Nanobody variants against a DUF4878 domain-containing protein from Alcaligenaceae

Target sequence: MSFGFFLTACGGSSKPYEKTAIEFIEAMYNGQGDKVQKMIYIPAEELKEPGIEEMVKGKMAAAAHDAKKQADQYGGLKNVTVLESSHDESGKRADVRLALAFKNGPEGSREERVDLIKDGSTWKVNLD

Starting nanobody: QVQLQESGGGLVQAGGSLRLSCAASGRSVSDYDMGWFRQAPGKEREFVAAVFGPNDVTYNADSVKGRFTISRDNAKNTVSLQMNSLKPEDTAVYYCAAVEFDVKVRPEYFYWGQGTQVTVSS

Predicted structure:
């Protein structure tokens, strides 16, 4: 009689910064420019030029357009999985490595790294 | 460093059109993401439109969407802003900008023109 392992789903594996990182990459490779531009953190000190913040948001929307075109060459984004993540001692900065799979592309050959910062109660993607 | 000079501003009646041009020297406009900004009296400078490389994807502020079109001409080393259906609230000094973004999509360097006045009368 063989002894089988059973897997129990444990609460606490869903880290907010991992969820934000996955959502960001999904929005990018699905060309969701409006969603992408709402997910970025832009430090006020670095963007003291009036109006530049909106241009940065436009840049991110353009990047999503291009990422979707790239994904479409492989039939579109299939899924995104977390390879590794960490946060700093303050709990306000995080780094997530992700593996991307495309429907008609090579598995495990595409990685993305997302840096995140907690802006109030919400995790944002840190471009800095 | 790139140097930018705007031209094509002037006085136009509401509903009219203008075409602004931004001539670049020193480096190619294709090396940058290019934008138009404007500043009305008593207001902060605001974004109008941009063209992003390498695929020349454009992005317009909501206030000008459908009316203004940015384009880039690498052969002439210029960026243009076609402005249609002009309104009095479009009155401003218009600035051309070249922006270098790093690999993390951070704006690293900003290069501005001198500006050109657009006045839209009712």
């Amino acid at each position: 009689m063989s002894f089988g392992f059973f897997l129990t789903a444990c609460g606490g594996s869903s880290k907010p910064y991992e969820k934000t990182a996955i959502e960001f990459i999904e929005a990018m490779y699905n060309g969701q420019g409006d969603k992408v531009q709402k997910m970025i953190y832009i430090p006020a000190e670095e963007l003291k030029e009036p109006g530049i913040e909106e241009m940065v948001k436009g840049k991110m929307a353009a990047a999503a357009h291009d990422a979707k075109k790239q994904a479409d060459q492989y039939g579109g984004l299939k899924n995104v999985t977390v390879l590794e993540s960490s946060h700093d001692e303050s709990g306000k900065r995080a780094d997530v490595r992700l593996a991307l799979a495309f429907k008609n592309g090579p598995e495990g050959s595409r990685e993305e790294r997302v840096d995140l910062i907690k802006d109030g109660s919400t995790w944002k993607v840190n471009l800095d | 460093q790139v140097q930018l000079q705007e031209s094509g501003g002037g006085l136009v009646q509401a509903g009219g059109s203008l075409r602004l041009s931004c001539a670049a020297s020193g480096r190619s406009v294709s090396d940058y993401d290019m934008g138009w900004f404007r500043q009305a009296p008593g207001k902060e400078r605001e974004f109008v439109a941009a063209v992003f490389g390498p695929n020349d994807v454009t992005y317009n502020a909501d206030s000008v969407k459908g009316r203004f079109t940015i384009s880039r001409d690498n052969a002439k080393n210029t960026v243009s802003l076609q402005m249609n259906s002009l309104k009095p609230e479009d009155t401003a000094v218009y600035y051309c900008a070249a922006v270098e973004f790093d690999v993390k999509v951070r704006p690293e360097y900003f290069y501005w023109g001198q500006g050109t006045q657009v006045t839209v009368s009712s």

The site centered on a helical stretch of the target, from I52 to D66, flanked by acidic loops. Numbering is sequential along each chain, and residues are the binder's unless marked as the target's. All structures and binding effects came from computation, not measurement.

1. The first variant carried V103K/R106H in CDR3. V103 had no steady contact, while R106 lay against target L127 and paired with target D128. With these swaps, the binder appeared to outbind the start in prediction, and it became the parent sequence. H106 hydrogen-bonded to target E46, a plausible source of the gain, since K103 found no steady partner.

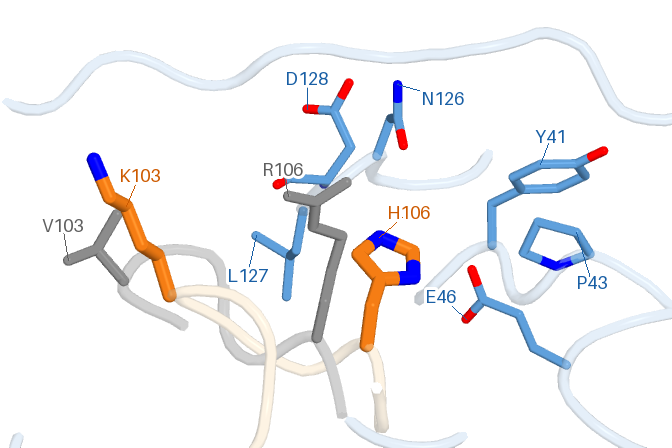
V103K/R106H, with old side chains gray, new ones orange and target residues, including E46, L127 and D128, blue. In every panel, a dashed line is a polar contact in that particular model; the description keeps to bonds found in a majority of the models.

2. N55Y/Y59N changed two CDR2 residues that hydrogen-bonded to target D66 and E54, respectively. Afterward, the binder was predicted to bind as before. Y55 rested on target H65, D66 and K69, and N59 bonded to the target E54 backbone, perhaps replacing what was lost.

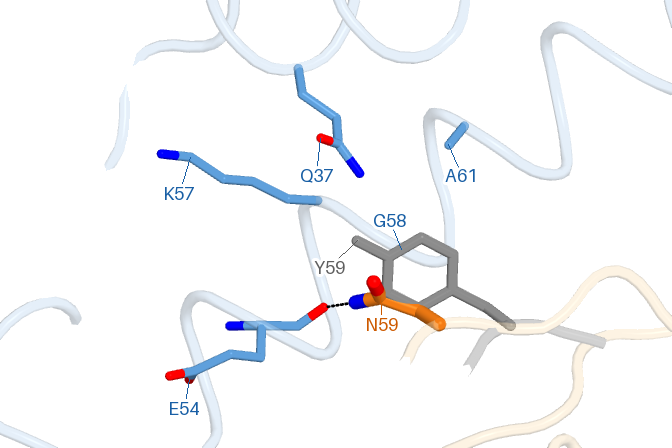
Y59N beside target E54, G58 and A61.

3. V57T/K104F replaced a valine lying on target A62 and H65 and a lysine grazing target K59 and D128. Set against the parent sequence, its computed binding was indistinguishable. T57 hydrogen-bonded to target D66 and F104 covered target V56, K59, M60 and L127, without evident net benefit.

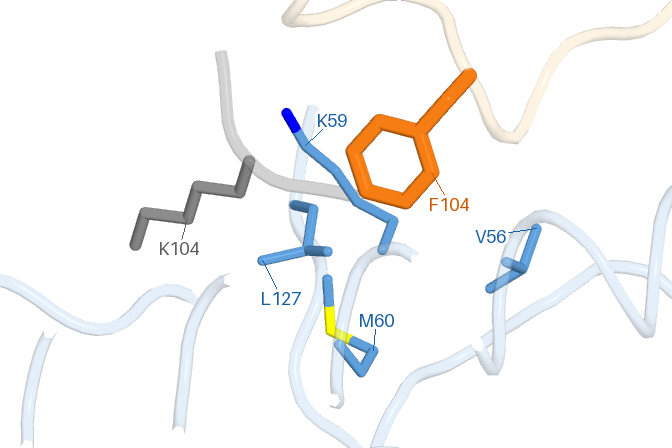
K104F near target V56, M60 and L127, with the old binder laid onto the new pose.

4. G35S/Y59H altered a CDR1 glycine skimming target M55 and the tyrosine spanning target E54, G58 and A61. This binder matched the parent sequence in predicted binding. S35 remained marginal, and H59 kept the hydrogen bond to target E54, which may have sufficed.

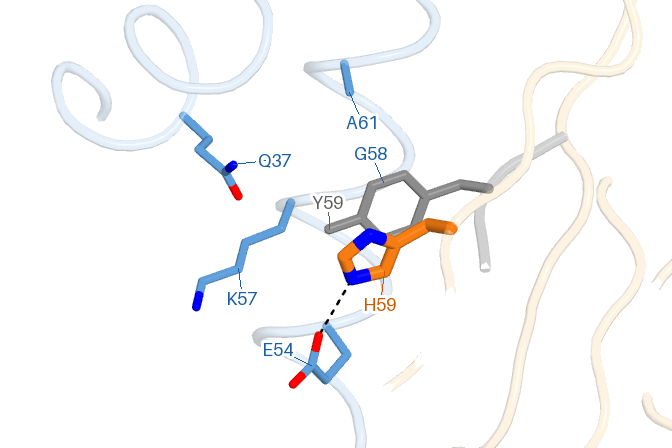
Y59H beside target E54, G58 and A61.

5. F52L/V57I/F101Y changed two rings that lay on target M55 and K59, plus the valine on target A62 and H65. The swaps made predicted binding far inferior. No reliable pose emerged, so contacts could not explain the drop.

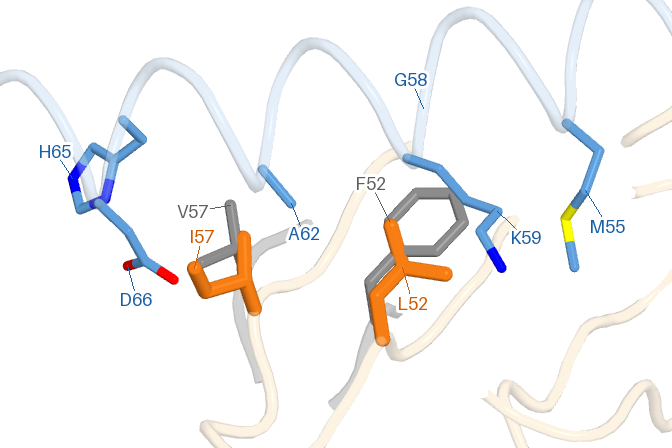
F52L/V57I near target M55, K59, A62 and H65.

6. F52Y/P107A altered the ring over target M55, G58, K59 and A62 and the proline against target I52 and V56. With both in place, the modelled binder appeared to match the parent sequence. Y52 kept its packing, probably because the ring survived, and added hydrogen bonds to the target backbone. A107 bonded to target E46 through its backbone, which has an NH that proline lacks.

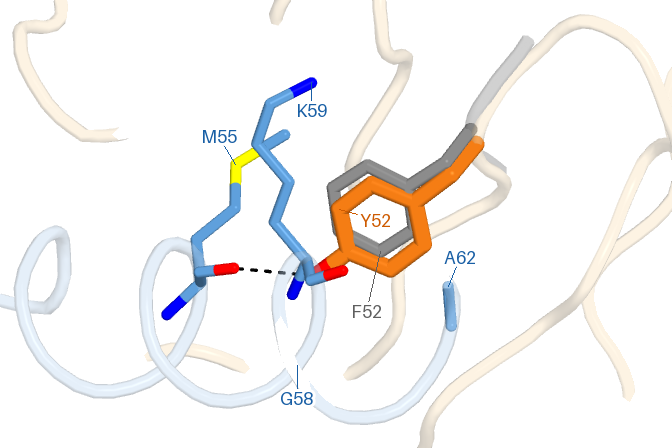
F52Y against target M55, G58, K59 and A62.

7. N55V/F101I replaced the partner of target D66 and a ring on target M55 and K59. After these swaps, predicted binding was looser. V55 touched target H65, and the I101 backbone bonded to target K59. The pose shifted and lost hydrogen bonds to target D66, E54 and E46, which together may explain the decline.

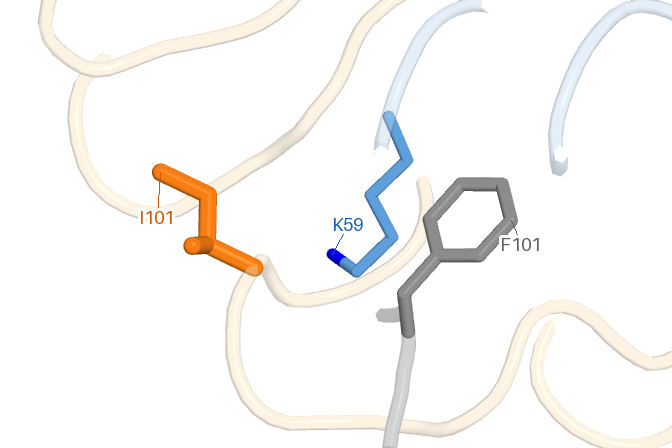
F101I beside target K59, with the old binder laid onto the new pose.

8. Y59V/V99A shortened the residues bonded to target E54 and resting on target M55. Against the parent sequence, computed binding proved inferior. Both new side chains only brushed the target and the pose moved, suggesting that they lacked reach; valine also has no polar group to offer.

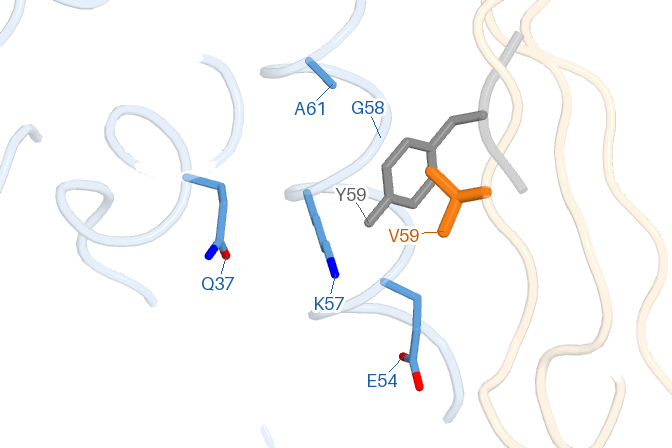
Y59V beside target E54, G58 and A61.

9. H106R/P107F changed the histidine on target E46 and the proline on target I52 and V56. This binder equalled the parent sequence in predicted binding. R106 formed salt bridges with target E45 and E46, and F107 lay on target E49 and I52. Surface charge pairs compete with water, which may have limited their value.

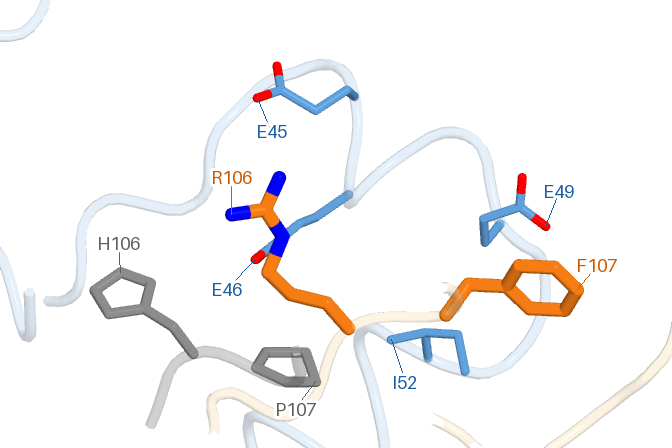
H106R/P107F near target E45, E46, E49 and I52, with the old binder laid onto the new pose.

10. F101M/F110L removed two CDR3 rings, one on target M55 and K59, the other on target E49 and I52. The swaps made predicted binding superior and joined the parent sequence. L110 stayed on target I52, the M101 and K103 backbones bonded to target K59, and Y59 gained a hydrogen bond to target Q37. Slimmer side chains may have let the loop settle around the target lysine.

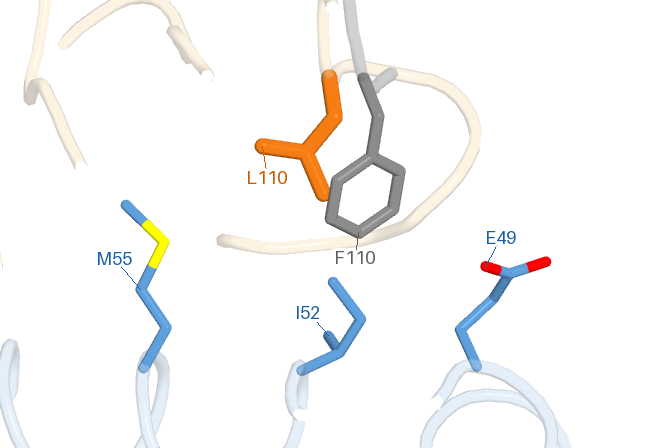
F110L near target E49, I52 and M55.

11. V57K/Y59T replaced the valine on target A62 and H65 and the tyrosine bonded to target Q37 and E54. With these in place, the modelled binder fell far below the parent sequence. K57 touched only target A62, and T59 made no lasting contact, probably being too short.

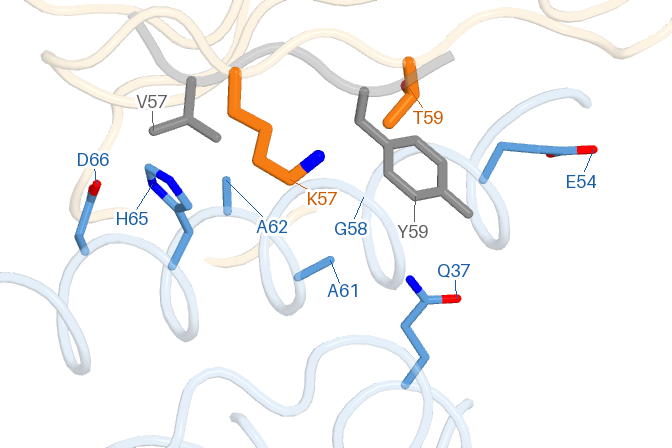
V57K/Y59T near target Q37, E54, A62 and H65.

12. A50Y/F52V enlarged an alanine grazing target M55 and removed the ring spanning the target helix. Afterward, the binder was expected to bind much more loosely. Y50 reached only target G58 and V52 only target A62, so the new ring apparently could not stand in for the old.

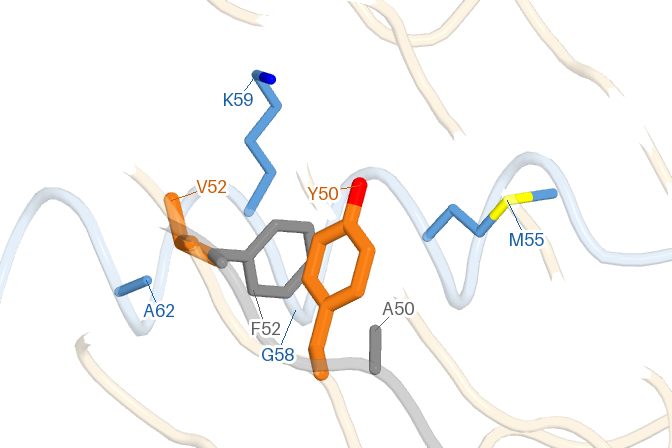
A50Y/F52V against target M55, G58, K59 and A62.

13. K104T/H106R/P107A changed CDR3 residues touching, respectively, target D128, target E46, and target E49 and I52. Computed binding was superior, and this became the parent sequence. T104 hydrogen-bonded to the target L127 backbone, R106 took over the salt bridge to target D128, and the A107 backbone bonded to target E46. H106R and P107A had each appeared in neutral variants, so the gain may have needed T104, the combination or the newer parent.

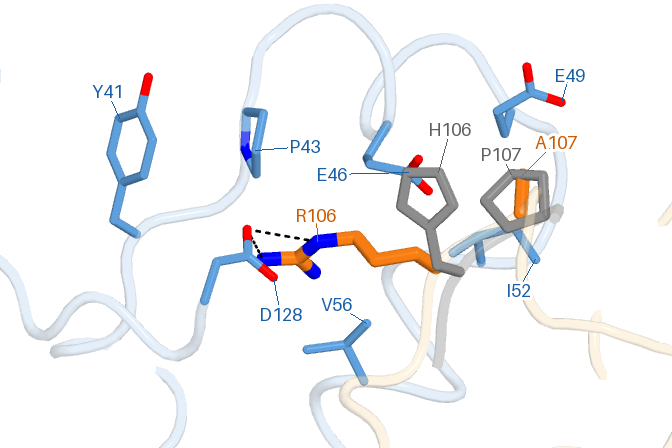
H106R/P107A near target P43, E46, E49 and D128.

14. F52K/M101V replaced the ring across the target helix and the methionine whose backbone held target K59. This binder fell far short of the parent sequence in predicted binding. Its pose was too uncertain to assign contacts, though a lysine beside target K59 could have been repelled.

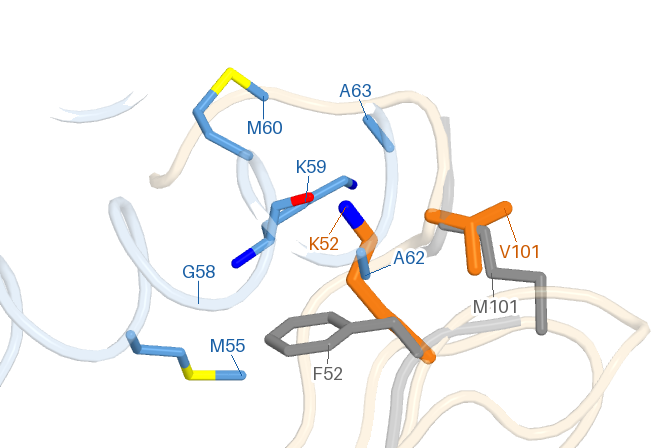
F52K/M101V near target M55, K59 and A62, with the variant laid onto the earlier design's pose.

15. V57Y/V105M enlarged two valines, one on target A62 and H65, the other on target M55, V56 and K59. The swaps made modelled binding far inferior. Y57 added target A61, and M105 moved toward target M60 and L127, while framework R45 left target P50. Extra bulk may have disturbed the seating, but the contacts gave no clear explanation.

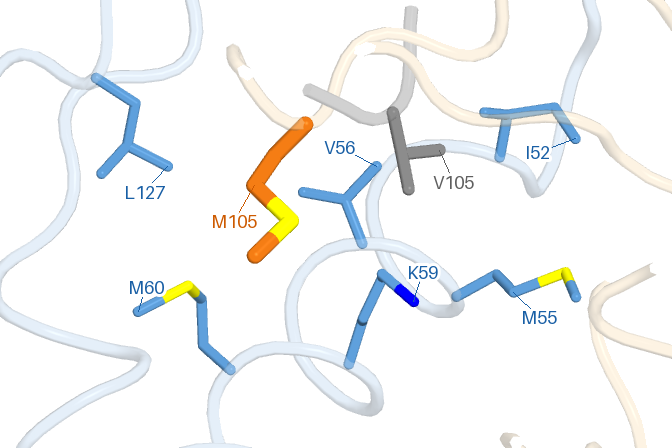
V105M near target M55, V56, K59, M60 and L127.

16. N55K/Y59L replaced the hydrogen-bond partners of target D66 and E54. With both in place, the binder was predicted to underperform the parent sequence badly. Each new residue made only glancing contact, despite lysine's complementary charge. Losing both polar anchors was the likely cause.

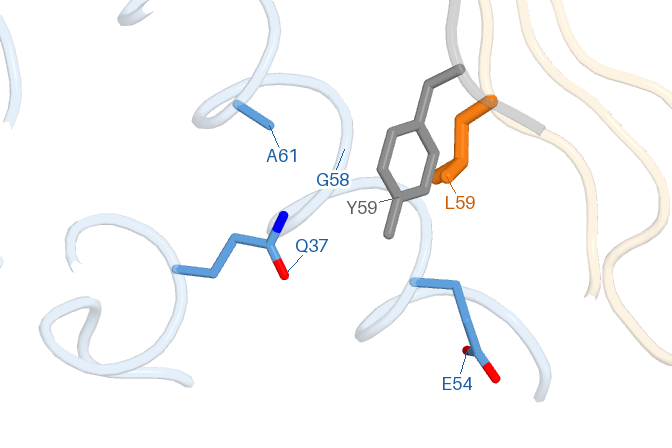
Y59L beside target E54, G58 and A61.

17. D33F/A50T changed the CDR1 aspartate paired with target K59 and the alanine near target M55. Afterward, predicted binding was much looser. F33 lay on target M55, K59 and A62, T50 skimmed target A62, and the pose shifted. Nonpolar packing apparently could not make up for the lost salt bridge and framework contacts.

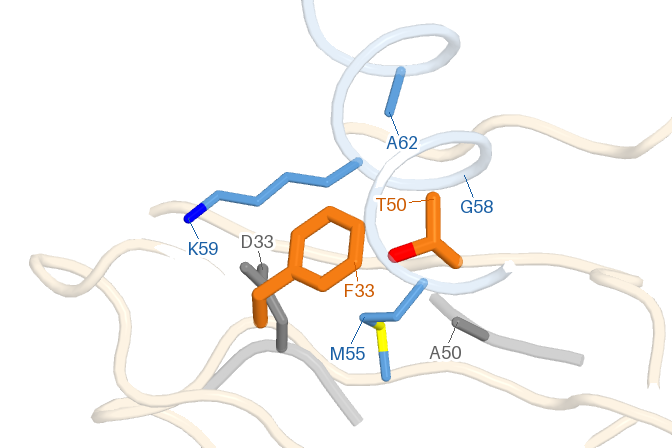
D33F/A50T near target M55, K59 and A62.

18. F52I/M101K again changed the ring on the target helix and the residue bonded to target K59. Set against the parent sequence, computed binding was far inferior. I52 lost target M55, and framework contacts with target P50 thinned. K101 kept the backbone bond, but its charge may have been unwelcome near target K59.

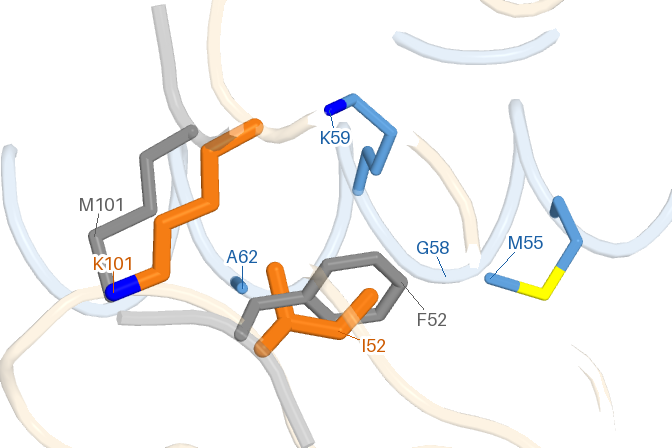
F52I/M101K against target M55, G58, K59 and A62.

The best design was variant 13, predicted to bind far better than the start, with a confidently modelled interface. It carried F101M/V103K/K104T/P107A/F110L, all in CDR3, with position 106 back at arginine.

Final sequence: QVQLQESGGGLVQAGGSLRLSCAASGRSVSDYDMGWFRQAPGKEREFVAAVFGPNDVTYNADSVKGRFTISRDNAKNTVSLQMNSLKPEDTAVYYCAAVEMDKTVRAEYLYWGQGTQVTVSS

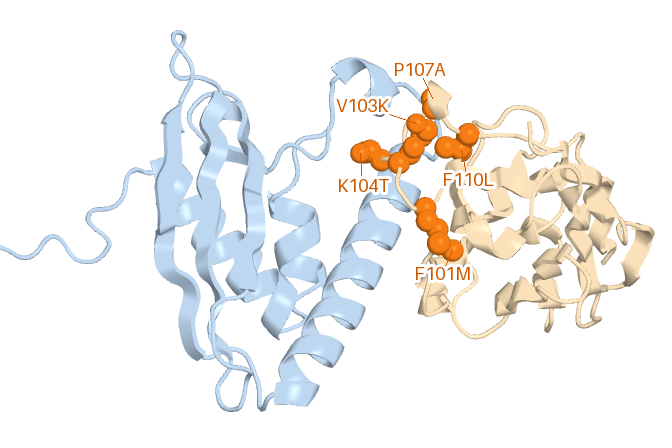
The final complex, with the target pale blue, the binder pale orange and side chains that differ from the start as orange spheres.

The predictions favored an aromatic ring at binder position 52 across the target helix, with F37, F47 and V105 around target M55 and a compact residue at 57. They favored polar anchors too: D33 for target K59, N55 for target D66, and a side chain at 59 able to hydrogen-bond to target E54. In CDR3, the preferred combination was aliphatic residues at 101 and 110, threonine at 104 for target L127, arginine at 106 for target D128, and alanine at 107, leaving its backbone free for target E46.

Variants fared poorly when they included a nonaromatic residue at 52, valine, threonine or leucine at 59, loss of the acid at 33, or added bulk at 50, 57 or 105. Because swaps always came in groups, these single-position preferences remained inferences.